Interface edits in a nanobody designed against a bacterial RNA helicase

The nanobody covers a mostly helical surface of its target, a bacterial RNA helicase, represented here by what may be a single domain. Aspartates and glutamates are plentiful on this surface, interspersed with leucines and uncharged polar side chains. All structures are models, and whether an edit raises or lowers binding is a computed prediction that no experiment has checked.

Target sequence: MRRTLKISLDFLAGPLRKDEFIDGETRTGIPVIDNDAALQALNDQICELYSSYYEFDSHDQACWSNEEQERADKPLMLELLGRLNARIAELSDGSFAVDDQETPRVEAL

Starting nanobody sequence: EVQLLESGGGEVQPGGSLRLSCAASGFSVSSFDMSWYRQAPGKQREWVSHIDYAGVAAYAESVKGRFTISRDNAKNTLYLQMSSLRAEDTAVYYCARFSSRTSGPLRVWGQGTLVTVKP

Numbering runs sequentially along each chain rather than by an antibody scheme. In the starting model, the nanobody's third binding loop, CDR3, meets target Phe11, Glu48, Leu49, Ser51, Ser52, Gln69 and Asp73, while CDR2 reaches target Gln45, Leu76 and Arg83. The framework also takes part: Tyr37 hydrogen-bonds to target Asp73, Trp47 lies against target Pro75 and Leu76, and Arg45 and Trp109 meet target Gln69. All edits are in the nanobody. Each mutant is built on and compared with the reference, the best design so far, which at first is the starting sequence.

The first mutant combines Phe98→Asn and Ser100→Tyr in CDR3. Phe98 rests on target Leu49, whereas Ser100 only grazes target Leu12 and Glu48. The modelled interface deteriorates sharply, and the reference is kept. The mutant cannot be placed reliably on the target, so its contacts are unknown. A small polar amide probably covers leucine poorly, although the bulk added at position 100 could also be responsible.

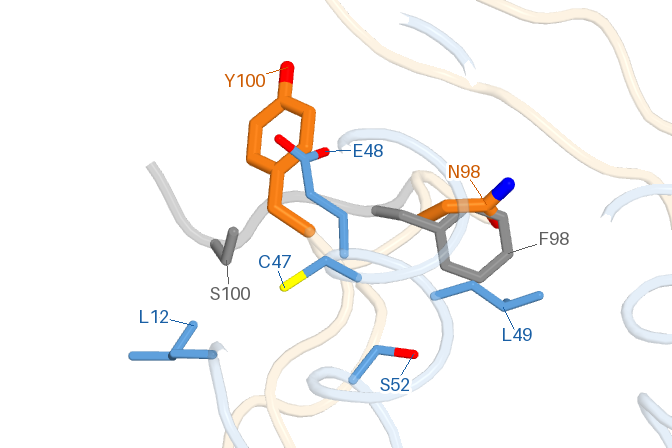
Phe98→Asn and Ser100→Tyr are overlaid on the reference pose near target Leu12, Glu48 and Leu49, with old side chains gray, new ones orange and target residues blue. In every panel, a dashed line is a polar contact in that particular model; only those that persist from model to model count as bonds in the text.

Phe98→Met is next paired with Arg101→Gln, changing the ring on target Leu49 and a CDR3 arginine that forms a salt bridge with target Glu48. This mutant underperforms in silico and is set aside. Its binding geometry is uncertain. Methionine retains hydrophobic character, which may be why the setback is milder than with asparagine, but the accompanying edits differ too.

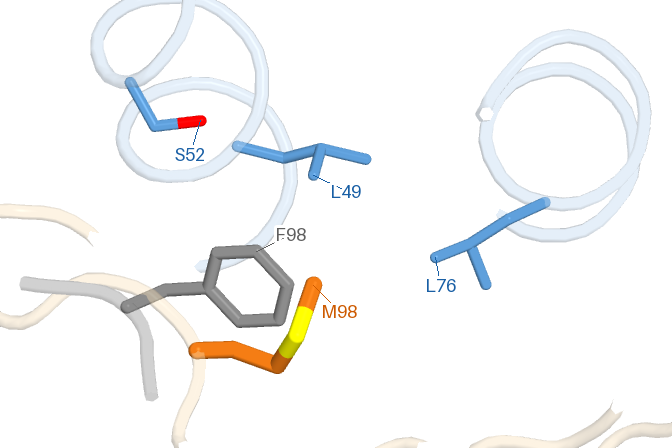
Phe98→Met is shown with target Leu49, Ser52 and Leu76.

Arg101→His and Arg107→Lys alter both CDR3 arginines. Arg101 pairs with target Glu48, while Arg107 forms a salt bridge with target Asp73, hydrogen-bonds to target Ser52, and lies against that serine and target Gln69. The mutant comes out far behind in the prediction, and no dependable complex emerges. Since lysine keeps the positive charge, position 107 may need the reach and hydrogen-bonding geometry of arginine, though the histidine's share is unresolved.

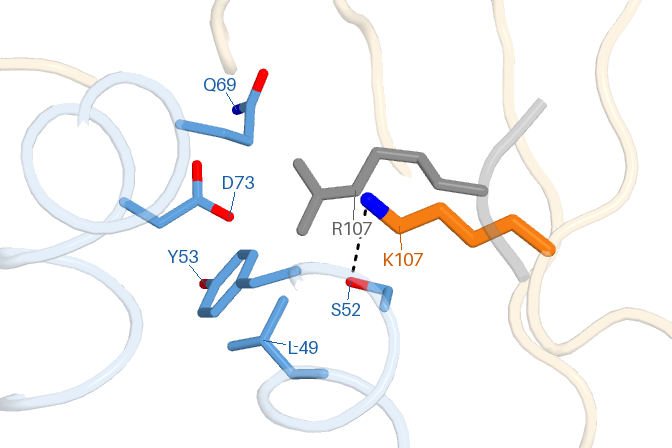
Arg107→Lys is shown with target Ser52, Gln69 and Asp73.

Ser99→Tyr and Ser100→Asn replace adjacent CDR3 serines that lightly brush target Glu48, with Ser100 also near target Leu12. The pair is predicted to diminish binding greatly and is dropped. The model settles on no clear arrangement, and such light original contacts do not explain the loss. Larger side chains may disturb the shape of the loop.

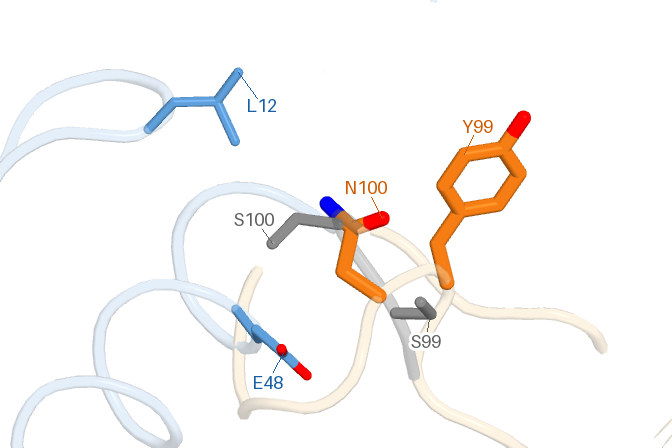
Ser99→Tyr and Ser100→Asn are overlaid on the reference pose beside target Leu12 and Glu48.

Another CDR3 mutant carries Leu106→Lys and Arg107→Ser. Leu106 sits against target Phe11, Ser51 and Ser52, next to the arginine that links target Ser52 and Asp73. By the score, the mutant is markedly inferior. Its contacts cannot be assigned, but a charge beside the target's phenylalanine and the loss of the salt bridge are both plausible costs.

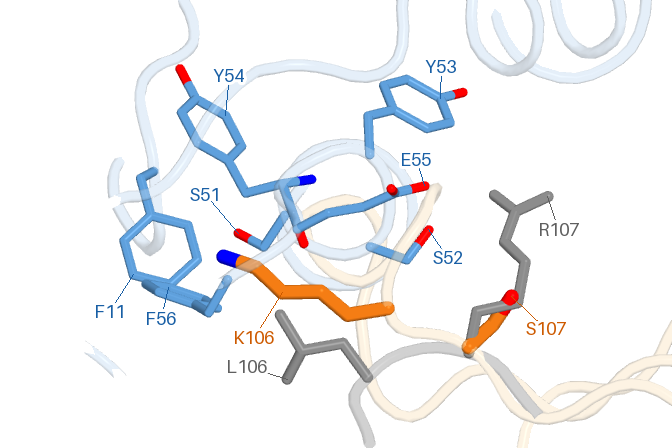
Leu106→Lys and Arg107→Ser are overlaid on the reference pose near target Phe11, Ser51 and Ser52.

Ala57→Val in CDR2 accompanies Arg107→Leu. Ala57 hydrogen-bonds through its backbone to target Arg83, and Arg107 engages target Ser52, Gln69 and Asp73. This combination underperforms badly in silico, without a trustworthy placement. Valine retains the backbone group, whereas leucine cannot reproduce the polar bonds of arginine, so position 107 is the likelier cause.

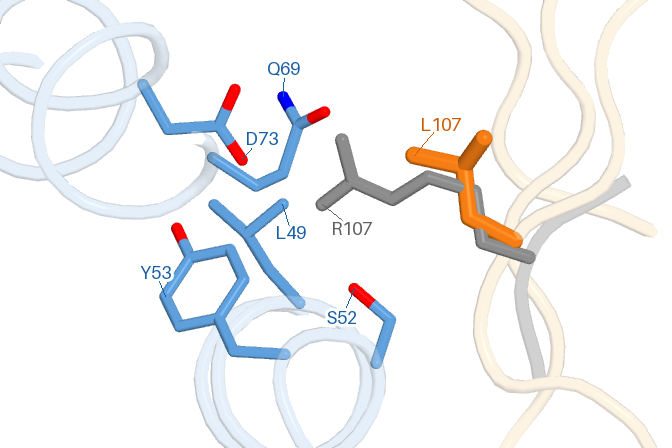
Arg107→Leu is overlaid on the reference pose with target Ser52, Gln69 and Asp73.

Ser99→Arg with Arg107→Ala moves an arginine from the position facing target Asp73 to one at the edge of target Glu48. The modelled interface deteriorates severely, leaving the reference unchanged. No new contacts can be read with confidence. Net charge is conserved, which suggests that the placement of side chains matters more here than overall attraction to an acidic surface.

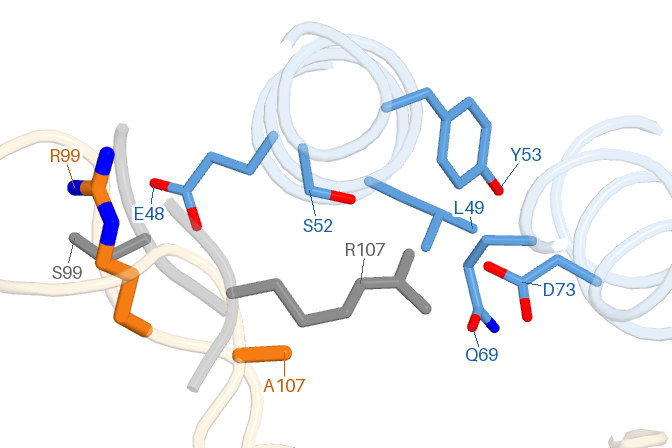
Ser99→Arg and Arg107→Ala are shown with target Glu48, Ser52 and Asp73.

Ser35→Asp in CDR1 and His50→Glu in CDR2 both face target Leu76, which the histidine rests against and the serine scarcely reaches. The prediction puts this mutant far behind and leaves its orientation unresolved. Carboxylates are probably costly to bury against leucine, particularly on a target surface that is already negative.

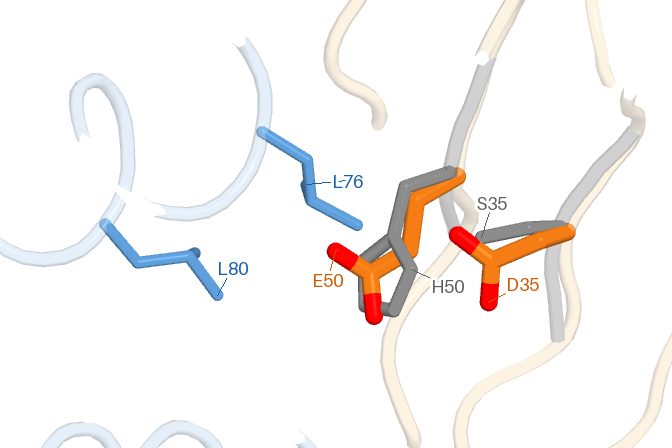
Ser35→Asp and His50→Glu are overlaid on the reference pose near target Leu76 and Leu80.

Tyr53→Lys changes a CDR2 residue that makes only glancing contact with target Ala41. The edit is predicted to boost binding, and this mutant becomes the reference. Lys53 forms a salt bridge with target Glu48, so the gain likely comes from exchanging a little-used ring for a flexible, complementary charge. In this model, nanobody Arg101 no longer holds a steady contact with the target.

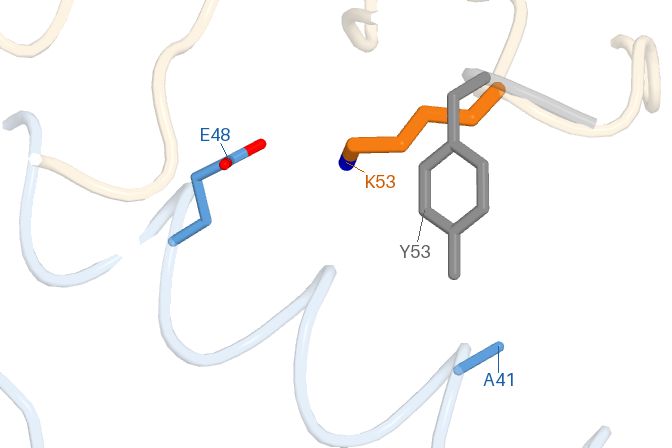
Tyr53→Lys is shown with target Ala41 and Glu48.

With Lys53 in place, Ser99→Ala and Arg101→Leu replace a serine that skims target Glu48 and the now unpartnered arginine. The mutant is far inferior by the score, and neither edit is kept. There is no reliable model of its complex, and the old contacts offer little explanation. The serine hydroxyl might support the conformation of CDR3, but the edits are not separated here.

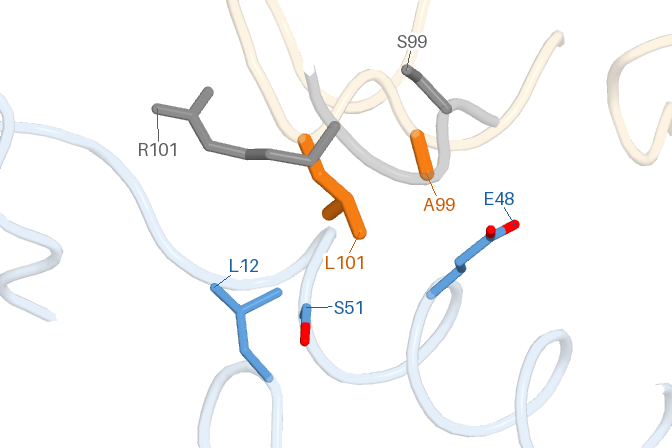
Ser99→Ala and Arg101→Leu are shown with target Leu12, Glu48 and Ser51.

Ser35→Tyr and Val56→Leu enlarge residues in marginal contact with target Leu76 and Arg83, respectively. Predicted binding diminishes steeply, and the reference stands. The nanobody has no well-defined placement. Together with the earlier aspartate mutant, this result may mean that position 35 has little room, although each mutant carries a second edit.

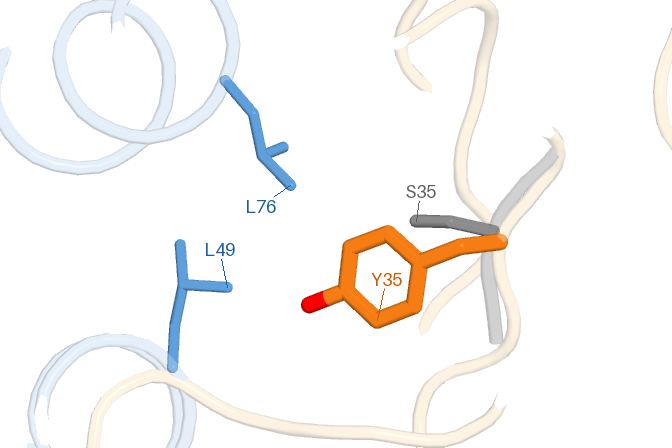
Ser35→Tyr is overlaid on the reference pose near target Leu49 and Leu76.

Ala57→Gln is combined with Leu106→Ser. In the reference, the Ala57 backbone bonds to target Arg83, and Leu106 covers target Ser51 and Ser52. The mutant falls far behind in the prediction. Gln57 preserves the backbone bond, but Ser106 retains only target Ser52. Nanobody Phe98 and Ser100 lose contacts with target Glu48, and Arg107 loses its packing against target Ser52, while Trp47 gains a backbone hydrogen bond to target Ala72. The losses cluster in CDR3, suggesting that the leucine helps seat the whole loop.

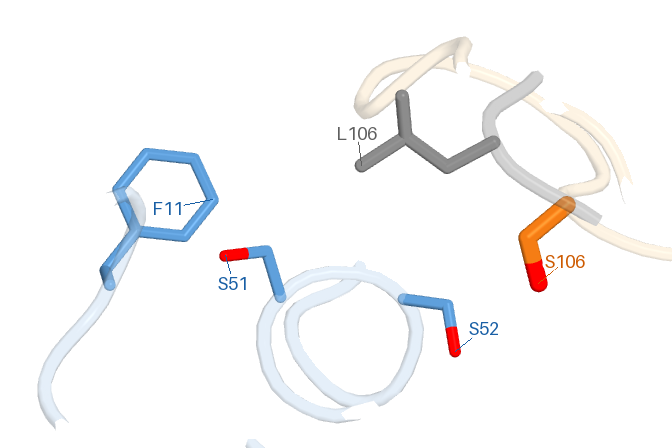
Leu106→Ser is shown with target Phe11, Ser51 and Ser52.

Asp33→Tyr in CDR1 comes with Ala58→Trp in CDR2. Asp33 lies close to the like charge of target Glu48, and Ala58 hardly reaches target Glu79 and Arg83. The modelled interface improves, and both edits join Lys53 in the reference. Tyr33 hydrogen-bonds to target Asp44 and lies across it and target Gln45 and Glu48. Trp58 spreads over target Leu42, Glu79, Leu80 and Arg83. Nanobody Lys53 and Lys64 gain salt bridges to target Asp44 and Glu79, respectively, while Ala57 loses its bond to target Arg83 and Leu106 leaves target Ser51. Relief of repulsion and broader packing probably help, but neither edit can be credited alone.

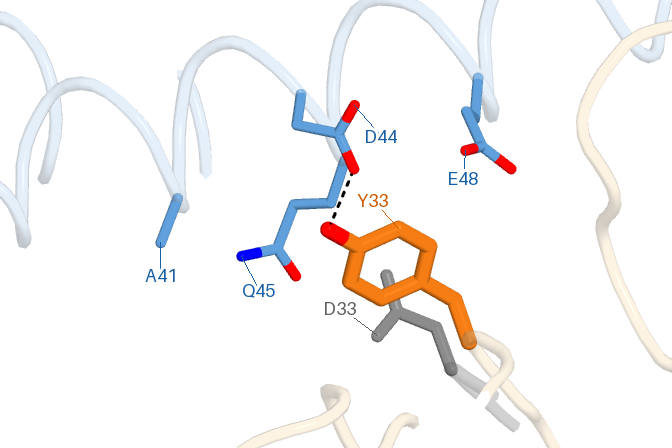
Asp33→Tyr is shown with target Asp44, Gln45 and Glu48.

Trp58→Lys replaces the ring lying over target Leu42, Glu79, Leu80 and Arg83. In silico the mutant underperforms by a wide margin, so tryptophan stays. No convincing bound arrangement is found. Although target Glu79 offers an opposite charge, the neighbouring leucines and arginine probably make this patch better suited to a hydrophobic side chain.

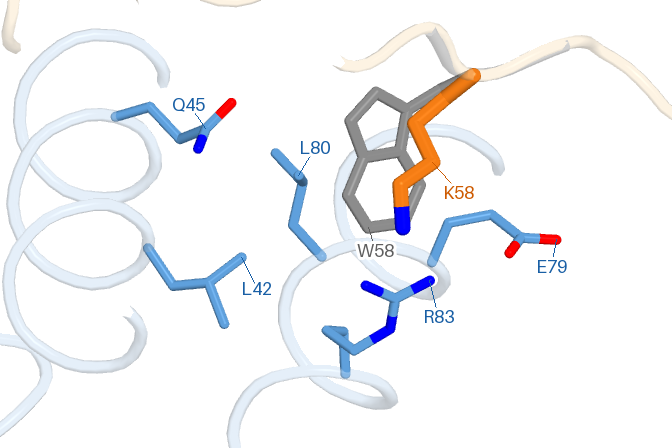
Trp58→Lys is overlaid on the reference pose with target Leu42, Glu79, Leu80 and Arg83.

Trp58→Leu and Arg107→Val alter the same tryptophan along with the arginine that contacts target Ser52, Gln69 and Asp73. The pair is predicted to diminish binding substantially and is not carried forward. New contacts remain undetermined. Leucine keeps position 58 hydrophobic, whereas valine can supply neither the hydrogen bond nor the salt bridge at position 107, making it the more plausible cause.

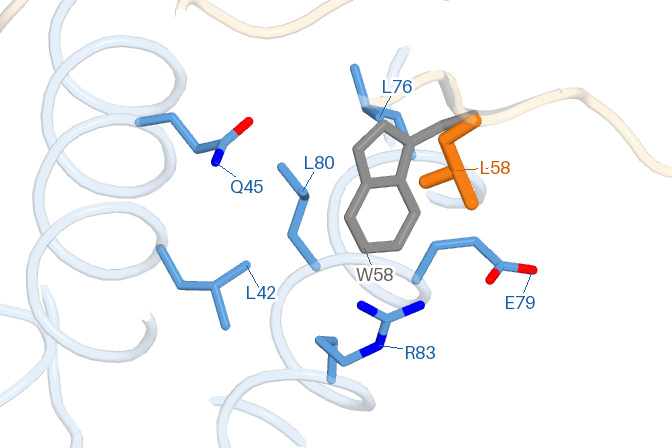
Trp58→Leu is overlaid on the reference pose near target Leu42, Glu79, Leu80 and Arg83.

Trp58→Leu is then paired with Arg101→Leu. The tryptophan covers the patch around target Leu80, and Arg101 has no stable partner on the target. This mutant comes out ahead in the prediction and becomes the reference. Leu58 holds target Glu79, Leu80 and Arg83 but not Leu42, and Leu101 makes no steady contact. Nanobody Leu106 regains target Ser51, while Lys64 loses its bridge to target Glu79 and Ser100 its backbone bond to target Glu48. These shifts do not clearly explain the gain. However, the tolerance of both leucines here points to their earlier partners, Arg107→Val and, less directly, Ser99→Ala, as the damaging edits.

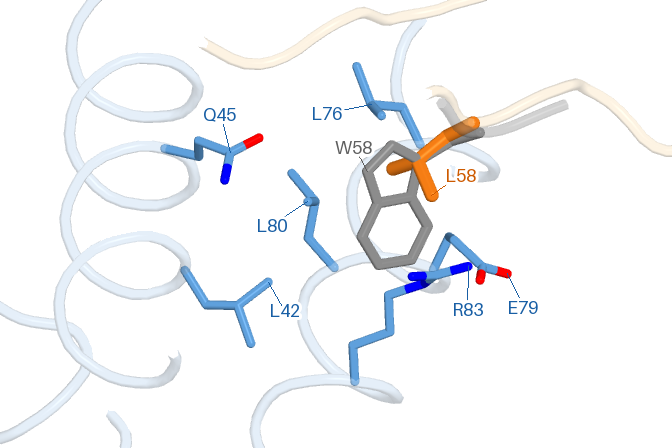
Trp58→Leu is shown with target Leu42, Glu79, Leu80 and Arg83.

This last mutant is the best design overall. It differs from the start by Asp33→Tyr, Tyr53→Lys, Ala58→Leu and Arg101→Leu, far outperforms it in silico, and has a confidently modelled interface.

Final nanobody sequence: EVQLLESGGGEVQPGGSLRLSCAASGFSVSSFYMSWYRQAPGKQREWVSHIDKAGVALYAESVKGRFTISRDNAKNTLYLQMSSLRAEDTAVYYCARFSSLTSGPLRVWGQGTLVTVKP

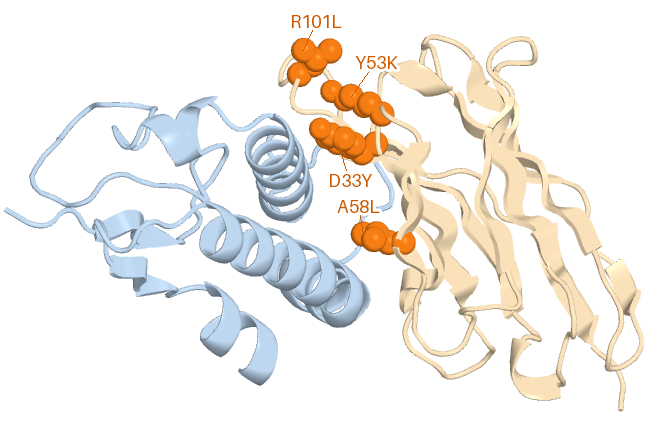
The final complex is shown with the target pale blue, the nanobody pale orange and the side chains that differ from the start as orange spheres.

Against this target, the predictions favor a CDR3 with arginine at position 107 to engage target Ser52 and Asp73, phenylalanine at 98 over target Leu49, and leucine at 106 against target Phe11, Ser51 and Ser52. Every mutant that replaces one of these falls behind, though always alongside another edit. Nanobody Tyr37, Trp47, His50 and Trp109 provide aromatic contacts along the target stretch from Gln69 to Leu76, with the framework positions untested by edits.

The predictions also favor a neutral aromatic residue at nanobody position 33, across target Asp44, Gln45 and Glu48, and a hydrophobic one such as leucine or tryptophan at 58, over target Leu80. Lysine is preferred to tyrosine at 53, although its salt bridges are not among the final model's contacts, and position 101 need not be charged in the final design. The changes to avoid, as far as the computed results indicate, are acidic side chains near the target's carboxylates, charges against its hydrophobic patches, and replacement of the small serines at nanobody positions 35, 99 and 100.